# Side-chain substitutions in a nanobody against a DUF1697 protein

The target is a DUF1697 domain-containing protein from the Terrabacteria group.

Target sequence: MLYIAFLRGMNVPGRSVKMEYLRSVFADMGFSSVRSYIQSGNVFFESDEDDRAVLSDIISSRLRETLGYEVAVCLRTVPELEALVALDPFKGVTVTDDMRCCVVFATERIDPALELPMISPKKDMEIIRANPYEAFVVWYLINGKAPAAKGFQESVLGRDATTRYFHTVVKILDAAKKGAV

Starting nanobody, numbered sequentially like the target: QVQLVESGGGSVQAGGSLRLSCAASGQTSFIYQMGWFRQAPGKEREGVAALRRRGDRTYYADSVKGRFTVSLDNAKNTVYLQMNSLKPEDTALYYCAATTMVGSLSLEAEDFQYWGQGTQVTVSA

Modelled complex:
Amino acid sequence: MLYIAFLRGMNVPGRSVKMEYLRSVFADMGFSSVRSYIQSGNVFFESDEDDRAVLSDIISSRLRETLGYEVAVCLRTVPELEALVALDPFKGVTVTDDMRCCVVFATERIDPALELPMISPKKDMEIIRANPYEAFVVWYLINGKAPAAKGFQESVLGRDATTRYFHTVVKILDAAKKGAV
Amino acid sequence: QVQLVESGGGSVQAGGSLRLSCAASGQTSFIYQMGWFRQAPGKEREGVAALRRRGDRTYYADSVKGRFTVSLDNAKNTVYLQMNSLKPEDTALYYCAATTMVGSLSLEAEDFQYWGQGTQVTVSA
């Protein structure tokens, strides 16, 4: 099965890792067809292990042992990302230069009782839609500065959730499928 | 860099029970699965039971299903093989094995990287 791992906190100040090395760490776990997309910690791999909770725990444990710091791991498959993109989750949003459309991949079930849309107290982000394990969030730039995921977003969606721009998720999916031809 | 030490072998009469232990040391956090193999004199080594270190997934050879139970104590890094209703054909040298390579549960010896020295089990009629 082809998995996409979204690793949290890659390519931030003080935590630089070369993608070649990261791929070798995944290969040493016994995964095959290991590839990566850009420096934000998007790793493609194949495994016969079908238990996602087990895979996530193994990957996070070995990355911590190898890199020396904790790395949260969110796993998705190509069909799951295809279904996510097919929702067209930002349809009807008129995107301006002050907005960023984000997908938040949760590691725990998002509260089904959330009343959406939900705007942050600082009005710098708005959760417009949610699945059980993904949220769709518009970030509003204030003085050209994007909001931090830490704080409101983490308090609602979890500390181990991983954020990607929606256009980046589309590119990640395309890159994963090209390796499958 | 994983070391395995078996214990608990011995002699019993047919219908008896034994419990084997295998203590793992070294880079035990990397272990994906552990298993038990056996080799009778003049025979090929064969898989007996395996378990995935995480969760409750197990796999048994048909010849031991319902008689043998594999279990793991993660805190002690120790895998056990409870052998009940023992038969003379269970007589063998029993090996503990482990691998750090993620895949699927296996009773194939080539899928295991690390091996113990073995513990003898002898079942008399």
């Amino acid at each position: 099965m082809l998995y996409i791992a979204f690793l949290r906190g890659m390519n931030v100040p003080g935590r630089s890792v070369k993608m070649e090395y990261l791929r070798s760490v995944f290969a040493d776990m016994g995964f095959s067809s290991v590839r990566s997309y850009i420096q934000s910690g998007n790793v493609f791999f194949e495994s016969d292990e079908d238990d996602r909770a087990v895979l996530s725990d193994i990957i996070s444990s070995r990355l911590r042992e190898t890199l020396g710091y904790e790395v949260a791991v969110c796993l998705r498959t190509v069909p799951e990302l295809e279904a996510l993109v097919a929702l067209d989750p930002f349809k009807g949003v008129t995107v301006t230069d002050d907005m960023r459309c984000c997908v938040v991949f949760a590691t725990e079930r998002i509260d089904p009782a959330l009343e959406l849309p939900m705007i942050s107290p600082k009005k710098d982000m708005e959760i417009i839609r949610a699945n059980p394990y993904e949220a769709f969030v518009v970030w509003y730039l204030i003085n050209g500065k994007a909001p931090a995921a830490k704080g409101f977003q983490e308090s609602v969606l979890g500390r181990d959730a991983t954020t990607r721009y929606f256009h980046t998720v589309v590119k990640i999916l395309d890159a994963a499928k090209k390796g499958a031809v | 860099q994983v070391q395995l030490v078996e214990s608990g072998g011995g002699s019993v009469q047919a219908g008896g029970s034994l419990r084997l232990s295998c203590a793992a040391s070294g880079q035990t956090s990397f272990i994906y699965q552990m298993g038990w193999f056996r080799q009778a004199p003049g025979k090929e080594r064969e898989g007996v039971a395996a378990l995935r270190r995480r969760g409750d997934r197990t796999y048994y050879a048909d010849s031991v299903k319902g008689r043998f139970t594999v279990s793991l104590d993660n805190a002690k890094n120790t895998v056990y093989l409870q052998m009940n209703s023992l038969k003379p054909e269970d007589t063998a040298l029993y090996y503990c094995a482990a691998t750090t390579m993620v895949g699927s549960l296996s009773l194939e010896a080539e899928d295991f990287q690390y091996w113990g020295q073995g513990t003898q089990v002898t079942v008399s009629a």

All structures and binding outcomes described here are computed predictions, not measurements.

## Phe30Arg/Arg54Ala/Leu107Ile

The Phe30Arg/Arg54Ala/Leu107Ile mutant shows a large loss of predicted affinity against the starting design, which serves as the template. In the template, Phe30 of CDR1 rests against the target's helical Arg62 and Glu65, and its backbone hydrogen-bonds to Arg62. Arg54 of CDR2 lies along the target's Val54, Asp57 and Ile58, forming a salt bridge with Asp57. Leu107 of CDR3 makes no lasting contact.

The mutant cannot be placed reliably on the target. Alanine cannot supply that salt bridge, but the effects of the three substitutions are inseparable.

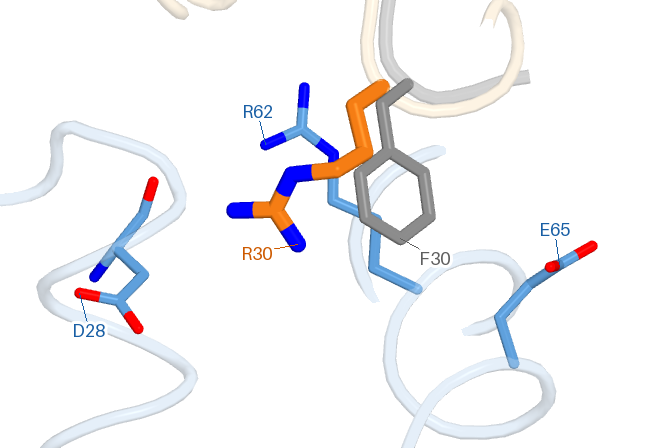
Phe30Arg, overlaid on the template's pose near Arg62 and Glu65, with the old side chain gray, the new one orange and target residues blue. Dashes in these pictures mark polar contacts in a single prediction; the description keeps to bonds found in a majority of the models.

## Arg54Phe

With Arg54Phe, the binder falls far below the template in the predictions and has no dependable pose. Phenylalanine could in principle cover the target's Val54 and Ile58, but it cannot pair with Asp57. Arginine offers both a hydrocarbon stem and a charged tip, and nonpolar bulk appears to be a poor replacement for that combination.

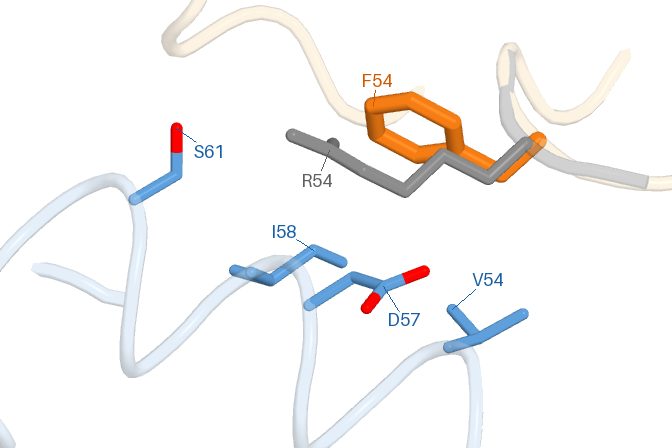
Arg54Phe beside the target's Val54, Asp57 and Ile58.

## Val102Ile

The Val102Ile mutant is expected to bind much less strongly than the template. Val102 of CDR3 sits against the target's Met29, Phe31 and Ile58, with a main-chain hydrogen bond to the backbone of Met29. Isoleucine adds just one methylene group, yet no well-defined complex emerges. The likely inference is that this hydrophobic site has little room to spare.

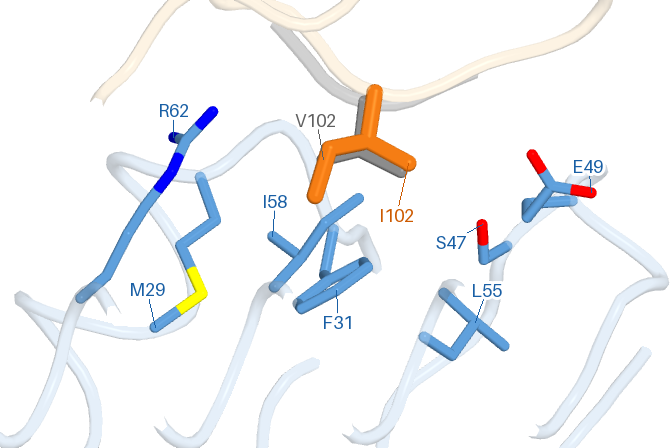
Val102Ile, overlaid on the template's pose among the target's Met29, Phe31 and Ile58.

## Arg52Lys

Predicted engagement of the target by the Arg52Lys mutant wanes sharply, and its position becomes uncertain. Arg52 of CDR2 forms salt bridges with Glu49 and Asp51 in a target loop and also leans on the target's Val54. Lysine preserves the charge, so charge alone seems insufficient. The broad, flat guanidinium group of arginine probably spans the carboxylates in a way that a compact ammonium group cannot.

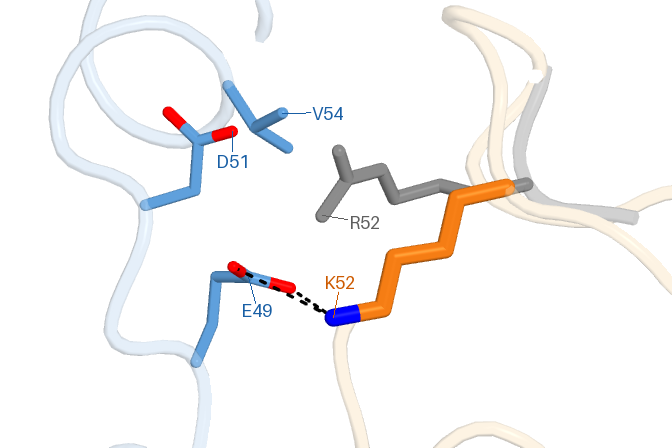
Arg52Lys with the target's Glu49, Asp51 and Val54.

## Tyr32Glu/Val102Thr

When Tyr32Glu/Val102Thr is included, the binder is computed to underperform the template by a wide margin, without a settled pose. Tyr32 of CDR1 hydrogen-bonds to the target's Glu49 and touches Ile58, so glutamate would bring a like charge toward Glu49. Threonine keeps the shape of the binder's Val102 but introduces a hydroxyl among nonpolar neighbours. Either change could account for the loss.

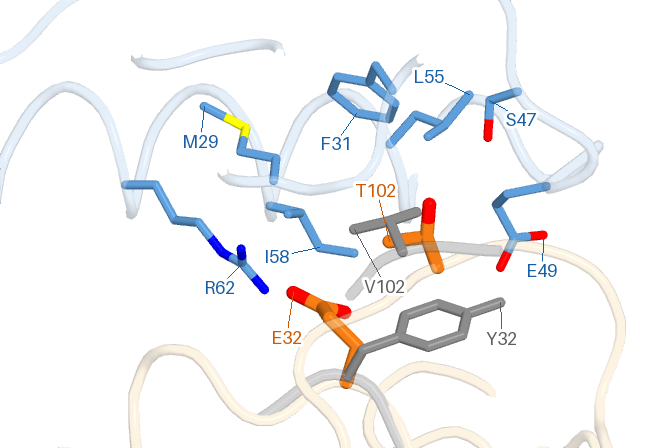
Tyr32Glu/Val102Thr, overlaid on the template's pose near the target's Met29, Phe31, Glu49 and Ile58.

## Phe30Lys/Tyr32Asn

The Phe30Lys/Tyr32Asn mutant suffers a large loss of predicted affinity, and its docking is unresolved. Both CDR1 rings are removed together. Lysine might pair with the target's Glu65 but would also approach the positive Arg62. Asparagine can donate a hydrogen bond, though it is probably too short to reach Glu49 and cover Ile58 as tyrosine does.

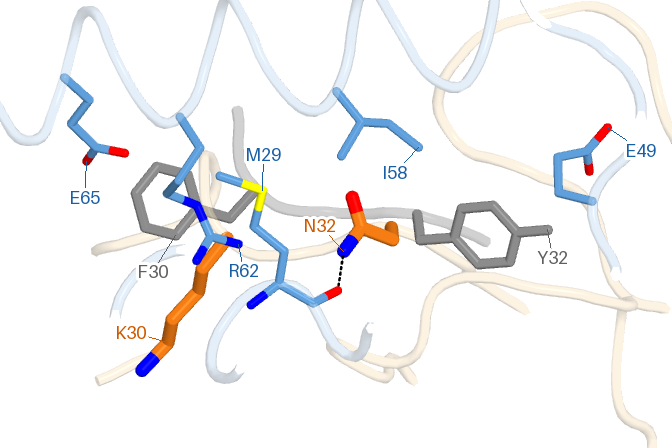
Phe30Lys/Tyr32Asn near the target's Glu49, Ile58, Arg62 and Glu65.

## Met101Leu

Met101Leu outperforms the template in the predictions, and this mutant becomes the new template. Before and after the change, CDR3 residue 101 lies against the target's Gly30, at the start of a loop. The contacts therefore do not explain the gain. Leucine is less flexible than methionine and may cover this exposed backbone at a smaller cost in conformational freedom.

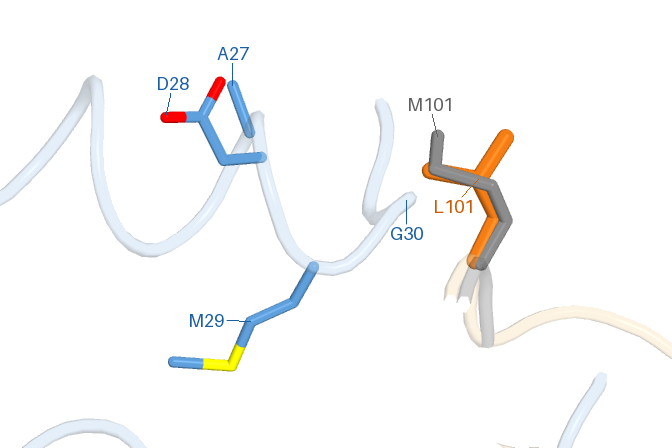
Met101Leu beside the target's Met29 and Gly30.

## Phe30Met/Thr100Tyr/Gly103Ala

The Phe30Met/Thr100Tyr/Gly103Ala mutant is expected to bind less strongly than the template. Met30 touches the target's Ser61, Arg62 and Glu65 but lacks the backbone hydrogen bond to Arg62. In CDR3, Thr100 bonded to Arg62 through its backbone; Tyr100 also hydrogen-bonds to that residue and packs against it and Met29. Ala103 gives up the main-chain bond that glycine made to the target's Glu49.

The whole binder shifts. Its Ser29 gains contacts with the target's Asp57 and Ser61, and its Tyr32 reaches Val54, while its Arg52 leaves Asp51 and Val54. The new contacts apparently fail to repay those surrendered.

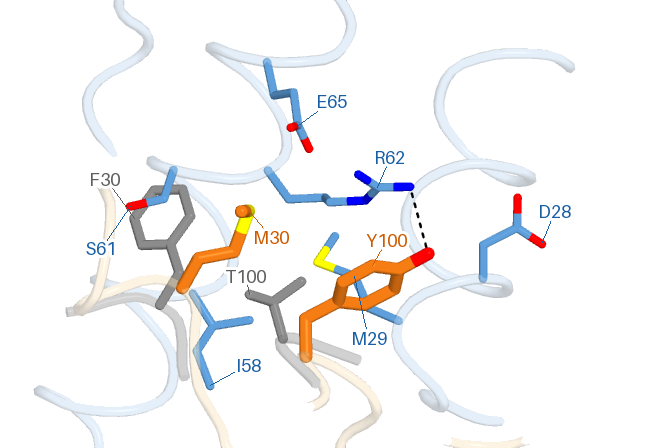
Phe30Met and Thr100Tyr near the target's Met29, Ser61, Arg62 and Glu65, with the template overlaid on the mutant's pose.

## Ser29Met/Tyr32Gly

Modelled engagement by the Ser29Met/Tyr32Gly mutant drops steeply, leaving no credible pose. Ser29 of CDR1 only grazes the target's Glu65, so it has little contact to lose. Glycine at binder position 32 removes the side chain that meets Glu49 and Ile58 and may loosen the loop. That is the more obvious suspect, although methionine may contribute.

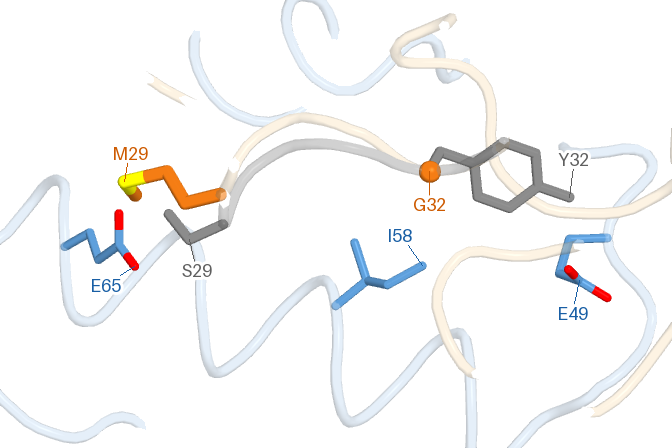
Ser29Met/Tyr32Gly, overlaid on the template's pose near the target's Glu49, Ile58 and Glu65.

## Arg52Lys/Leu101Tyr

Carrying Arg52Lys/Leu101Tyr, the binder is predicted to fall far short of the template, and its placement is unreliable. The arginine that bridges the target's Glu49 and Asp51 is again replaced. Because Arg52Lys alone was enough for a large loss earlier, this mutant says little about how tyrosine suits the surface at the target's Gly30.

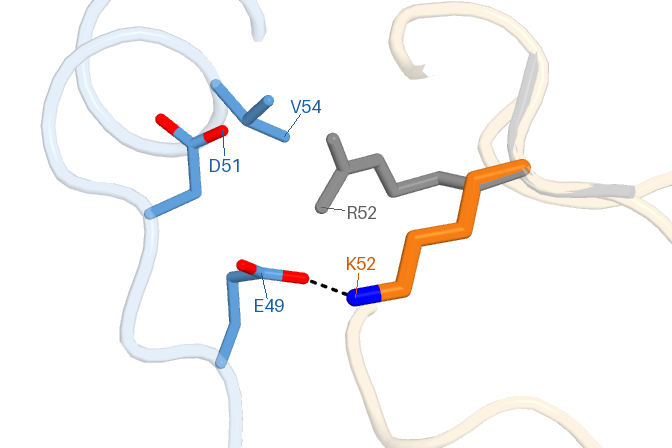
Arg52Lys beside the target's Glu49, Asp51 and Val54.

## Ser29Trp

Ser29Trp brings a large loss of predicted affinity. Despite its size, the indole merely brushes the target's Ser61 and Glu65. Meanwhile the binder's Phe30 loses its backbone bond to Arg62, and its Arg54 lifts away from the target's Val54 and Ile58. Binder Tyr32 gains contact with Val54, but binder Asp56 comes close to the like-charged Asp51. Bulk at this edge seems to unsettle neighbouring interactions while adding little of its own.

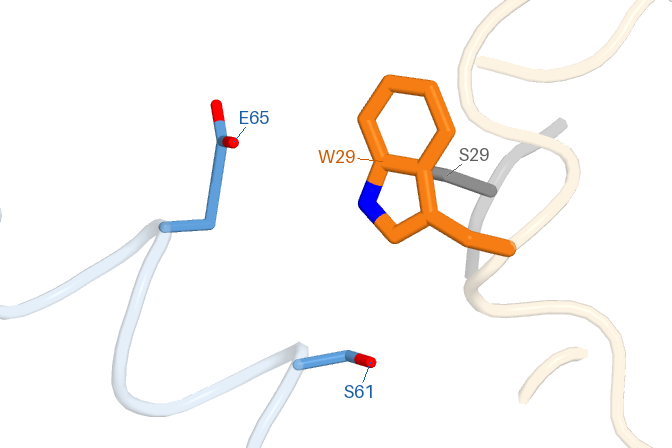
Ser29Trp near the target's Ser61 and Glu65.

## Phe30Leu/Tyr32Asp

The Phe30Leu/Tyr32Asp mutant ranks far below the template in predicted binding and yields no convincing complex. Leucine remains hydrophobic but lacks the flat face that phenylalanine presents to the target's Arg62 and Glu65. Aspartate replaces a hydrogen-bond donor to Glu49 with a negative charge. Every mutant so far that lacks Tyr32 has fared very poorly, though each also carries another substitution.

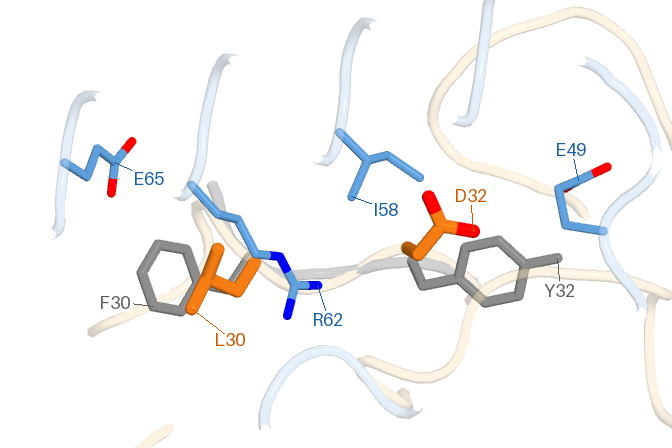
Phe30Leu/Tyr32Asp, overlaid on the template's pose near the target's Glu49, Ile58, Arg62 and Glu65.

## Arg54Asp

The Arg54Asp mutant is expected to bind far more weakly than the template, and its orientation is undetermined. Aspartate would face the target's Asp57 with the same charge and offer little hydrocarbon to Val54 and Ile58. Together with Arg54Phe, this suggests that the site favors a long, positive side chain.

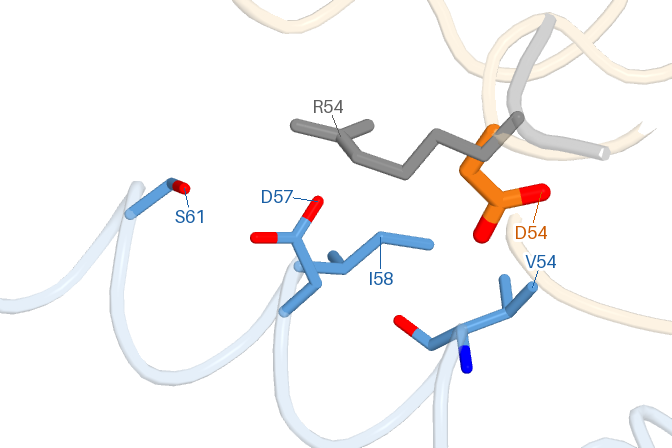
Arg54Asp, overlaid on the template's pose beside the target's Val54, Asp57 and Ile58.

## Gly103His/Ser104Lys

Predicted engagement by the Gly103His/Ser104Lys mutant intensifies, and both CDR3 substitutions pass into the template. His103 loses the main-chain bond to the target's Glu49 and only skims Asp48 and Glu49. Lys104 keeps the packing that serine made against Asp48 and adds a backbone hydrogen bond to it.

Elsewhere, the binder's Tyr32 gains contact with Val54, its Arg57 loses a salt bridge to Glu49, and its Val102 no longer packs against Met29. Its Arg54 stops packing against the target's Asp57 but keeps the salt bridge. The new backbone bond and added positive charge near an acidic loop may outweigh these losses, but neither substitution can be credited alone.

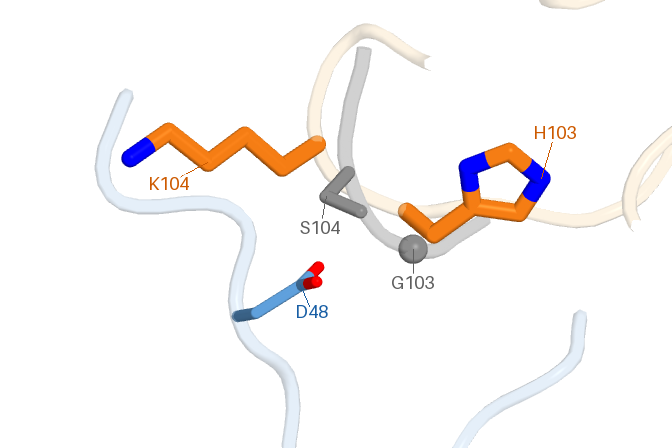
Gly103His/Ser104Lys beside the target's Asp48.

## Phe30Arg/Arg54Pro/Lys104Arg

With Phe30Arg/Arg54Pro/Lys104Arg in place, the binder is computed to underperform the template. Arg30 retains the backbone bond to the target's Arg62 and exchanges the ring's packing for a salt bridge with Glu65. Pro54 makes no persistent contact, forfeiting the target's Val54, Ile58 and Asp57. Arg104 still touches Asp48 but loses the backbone bond.

The binder's Tyr32 also leaves Val54, its Arg52 moves its packing from Asp51 to Glu49, and its Asp56 approaches the target's Asp51. The new ion pair seems too little compensation.

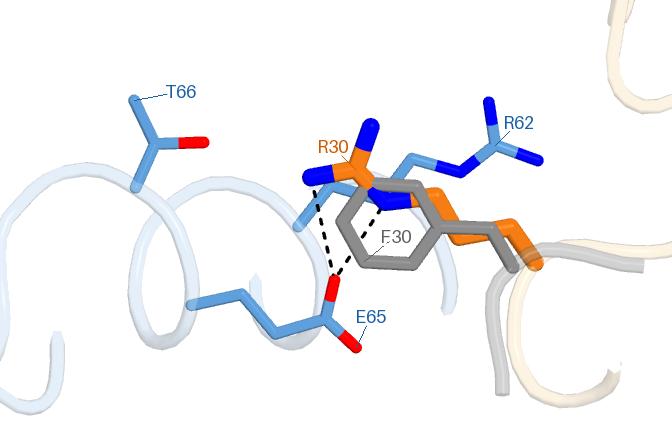
Phe30Arg beside the target's Arg62, Glu65 and Thr66.

## His103Arg/Ser106Thr/Glu108Lys

The His103Arg/Ser106Thr/Glu108Lys mutant gains predicted affinity and becomes the template. Direct contacts do not account for this: Arg103 only grazes the target's Gly30, Asp48 and Glu49, and CDR3 positions 106 and 108 make no stable contact before or after. The set does make the loop more positive, which may favor a longer-range attraction to this acidic face of the target.

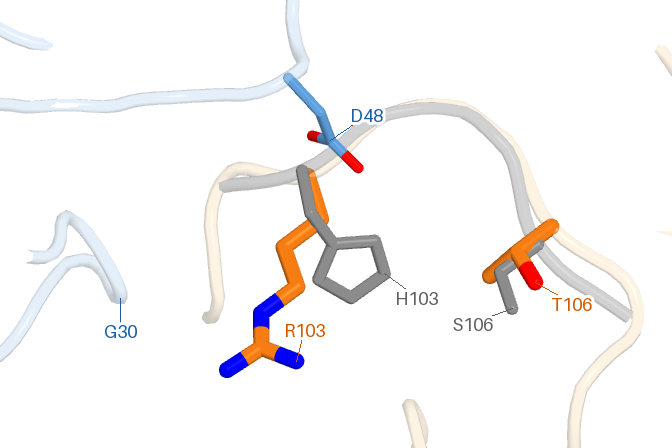
His103Arg and Ser106Thr, shown with the target's Gly30 and Asp48.

## Arg54Val/Gly55Arg

Arg54Val/Gly55Arg underperforms the template in the predictions. The binder's new valine keeps contact with the target's Val54 and Ile58. Arg55, replacing a CDR2 glycine that had no steady contact, takes over the salt bridge to Asp57 and touches the target's Ala53 and Val54. The binder's Lys104 also gains a salt bridge to Asp50.

The roles of the old arginine are thus shared between neighbours, and the contacts leave the loss unexplained. Replacing glycine may strain the loop, or the relocated ion pair may have poorer geometry.

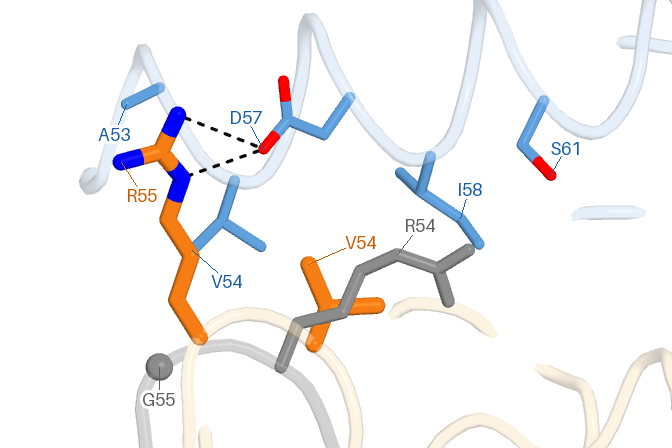
Arg54Val/Gly55Arg beside the target's Ala53, Val54, Asp57 and Ile58.

## Phe30Tyr

The Phe30Tyr mutant is expected to bind about as strongly as the template, which keeps phenylalanine. Tyr30 preserves the backbone bond to the target's Arg62 and the packing against Glu65. It no longer packs against Arg62, and the binder's Tyr32 loses contact with Ile58. The added hydroxyl appears tolerated but brings no evident benefit.

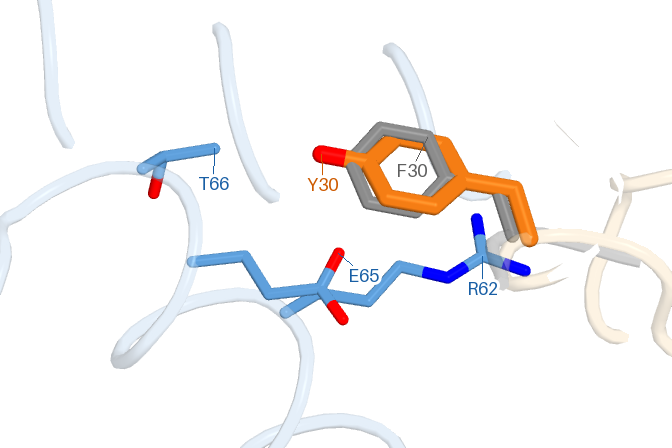
Phe30Tyr beside the target's Arg62, Glu65 and Thr66.

## The resulting design and what the target favors

The best design carries Met101Leu/Gly103Arg/Ser104Lys/Ser106Thr/Glu108Lys, all in CDR3. Its predicted binding is far better than that of the starting nanobody, and its interface is modelled with confidence.

Final sequence: QVQLVESGGGSVQAGGSLRLSCAASGQTSFIYQMGWFRQAPGKEREGVAALRRRGDRTYYADSVKGRFTVSLDNAKNTVYLQMNSLKPEDTALYYCAATTLVRKLTLKAEDFQYWGQGTQVTVSA

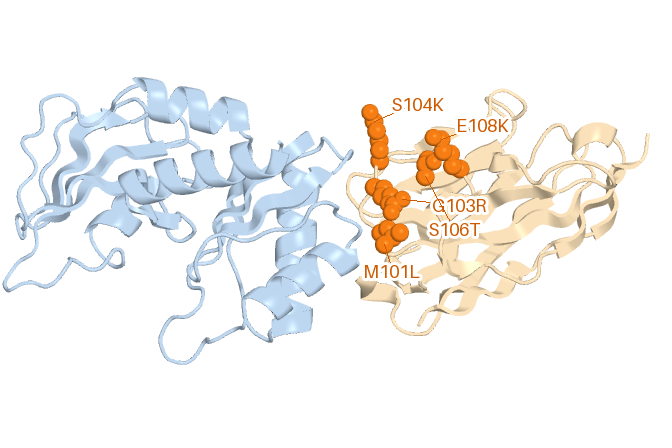
The final complex, with the target pale blue, the binder pale orange and side chains that differ from the start as orange spheres.

The predictions favor a binder that meets the target's acidic residues with positive charge and fits its nonpolar patch closely. In CDR2, they favor arginine at position 52 to bridge the target's Glu49 and Asp51, and arginine at 54 to pair with Asp57 while covering Val54 and Ile58. The binder's Arg57 adds a salt bridge to Asp51.

In CDR1, either phenylalanine or tyrosine suits position 30, beside the target's Arg62 and Glu65. Tyrosine appears preferred at 32, where it bonds to Glu49 and covers Val54 and Ile58, although it was never replaced alone.

In CDR3, the favored arrangement has leucine at 101 over the target's Gly30 and valine at 102 against Phe31 and Ile58. The backbones of binder residues 100, 102 and 104 bond to Arg62, Met29 and Asp48, respectively. Added positive charge at 103, 104 and 108 accompanies the predicted gains, with the individual contributions unresolved.

The predictions disfavor tryptophan at binder position 29, acidic or very small residues at 32, and removal of the arginine at 54. They also warn against two seemingly conservative changes, lysine for Arg52 and isoleucine for Val102.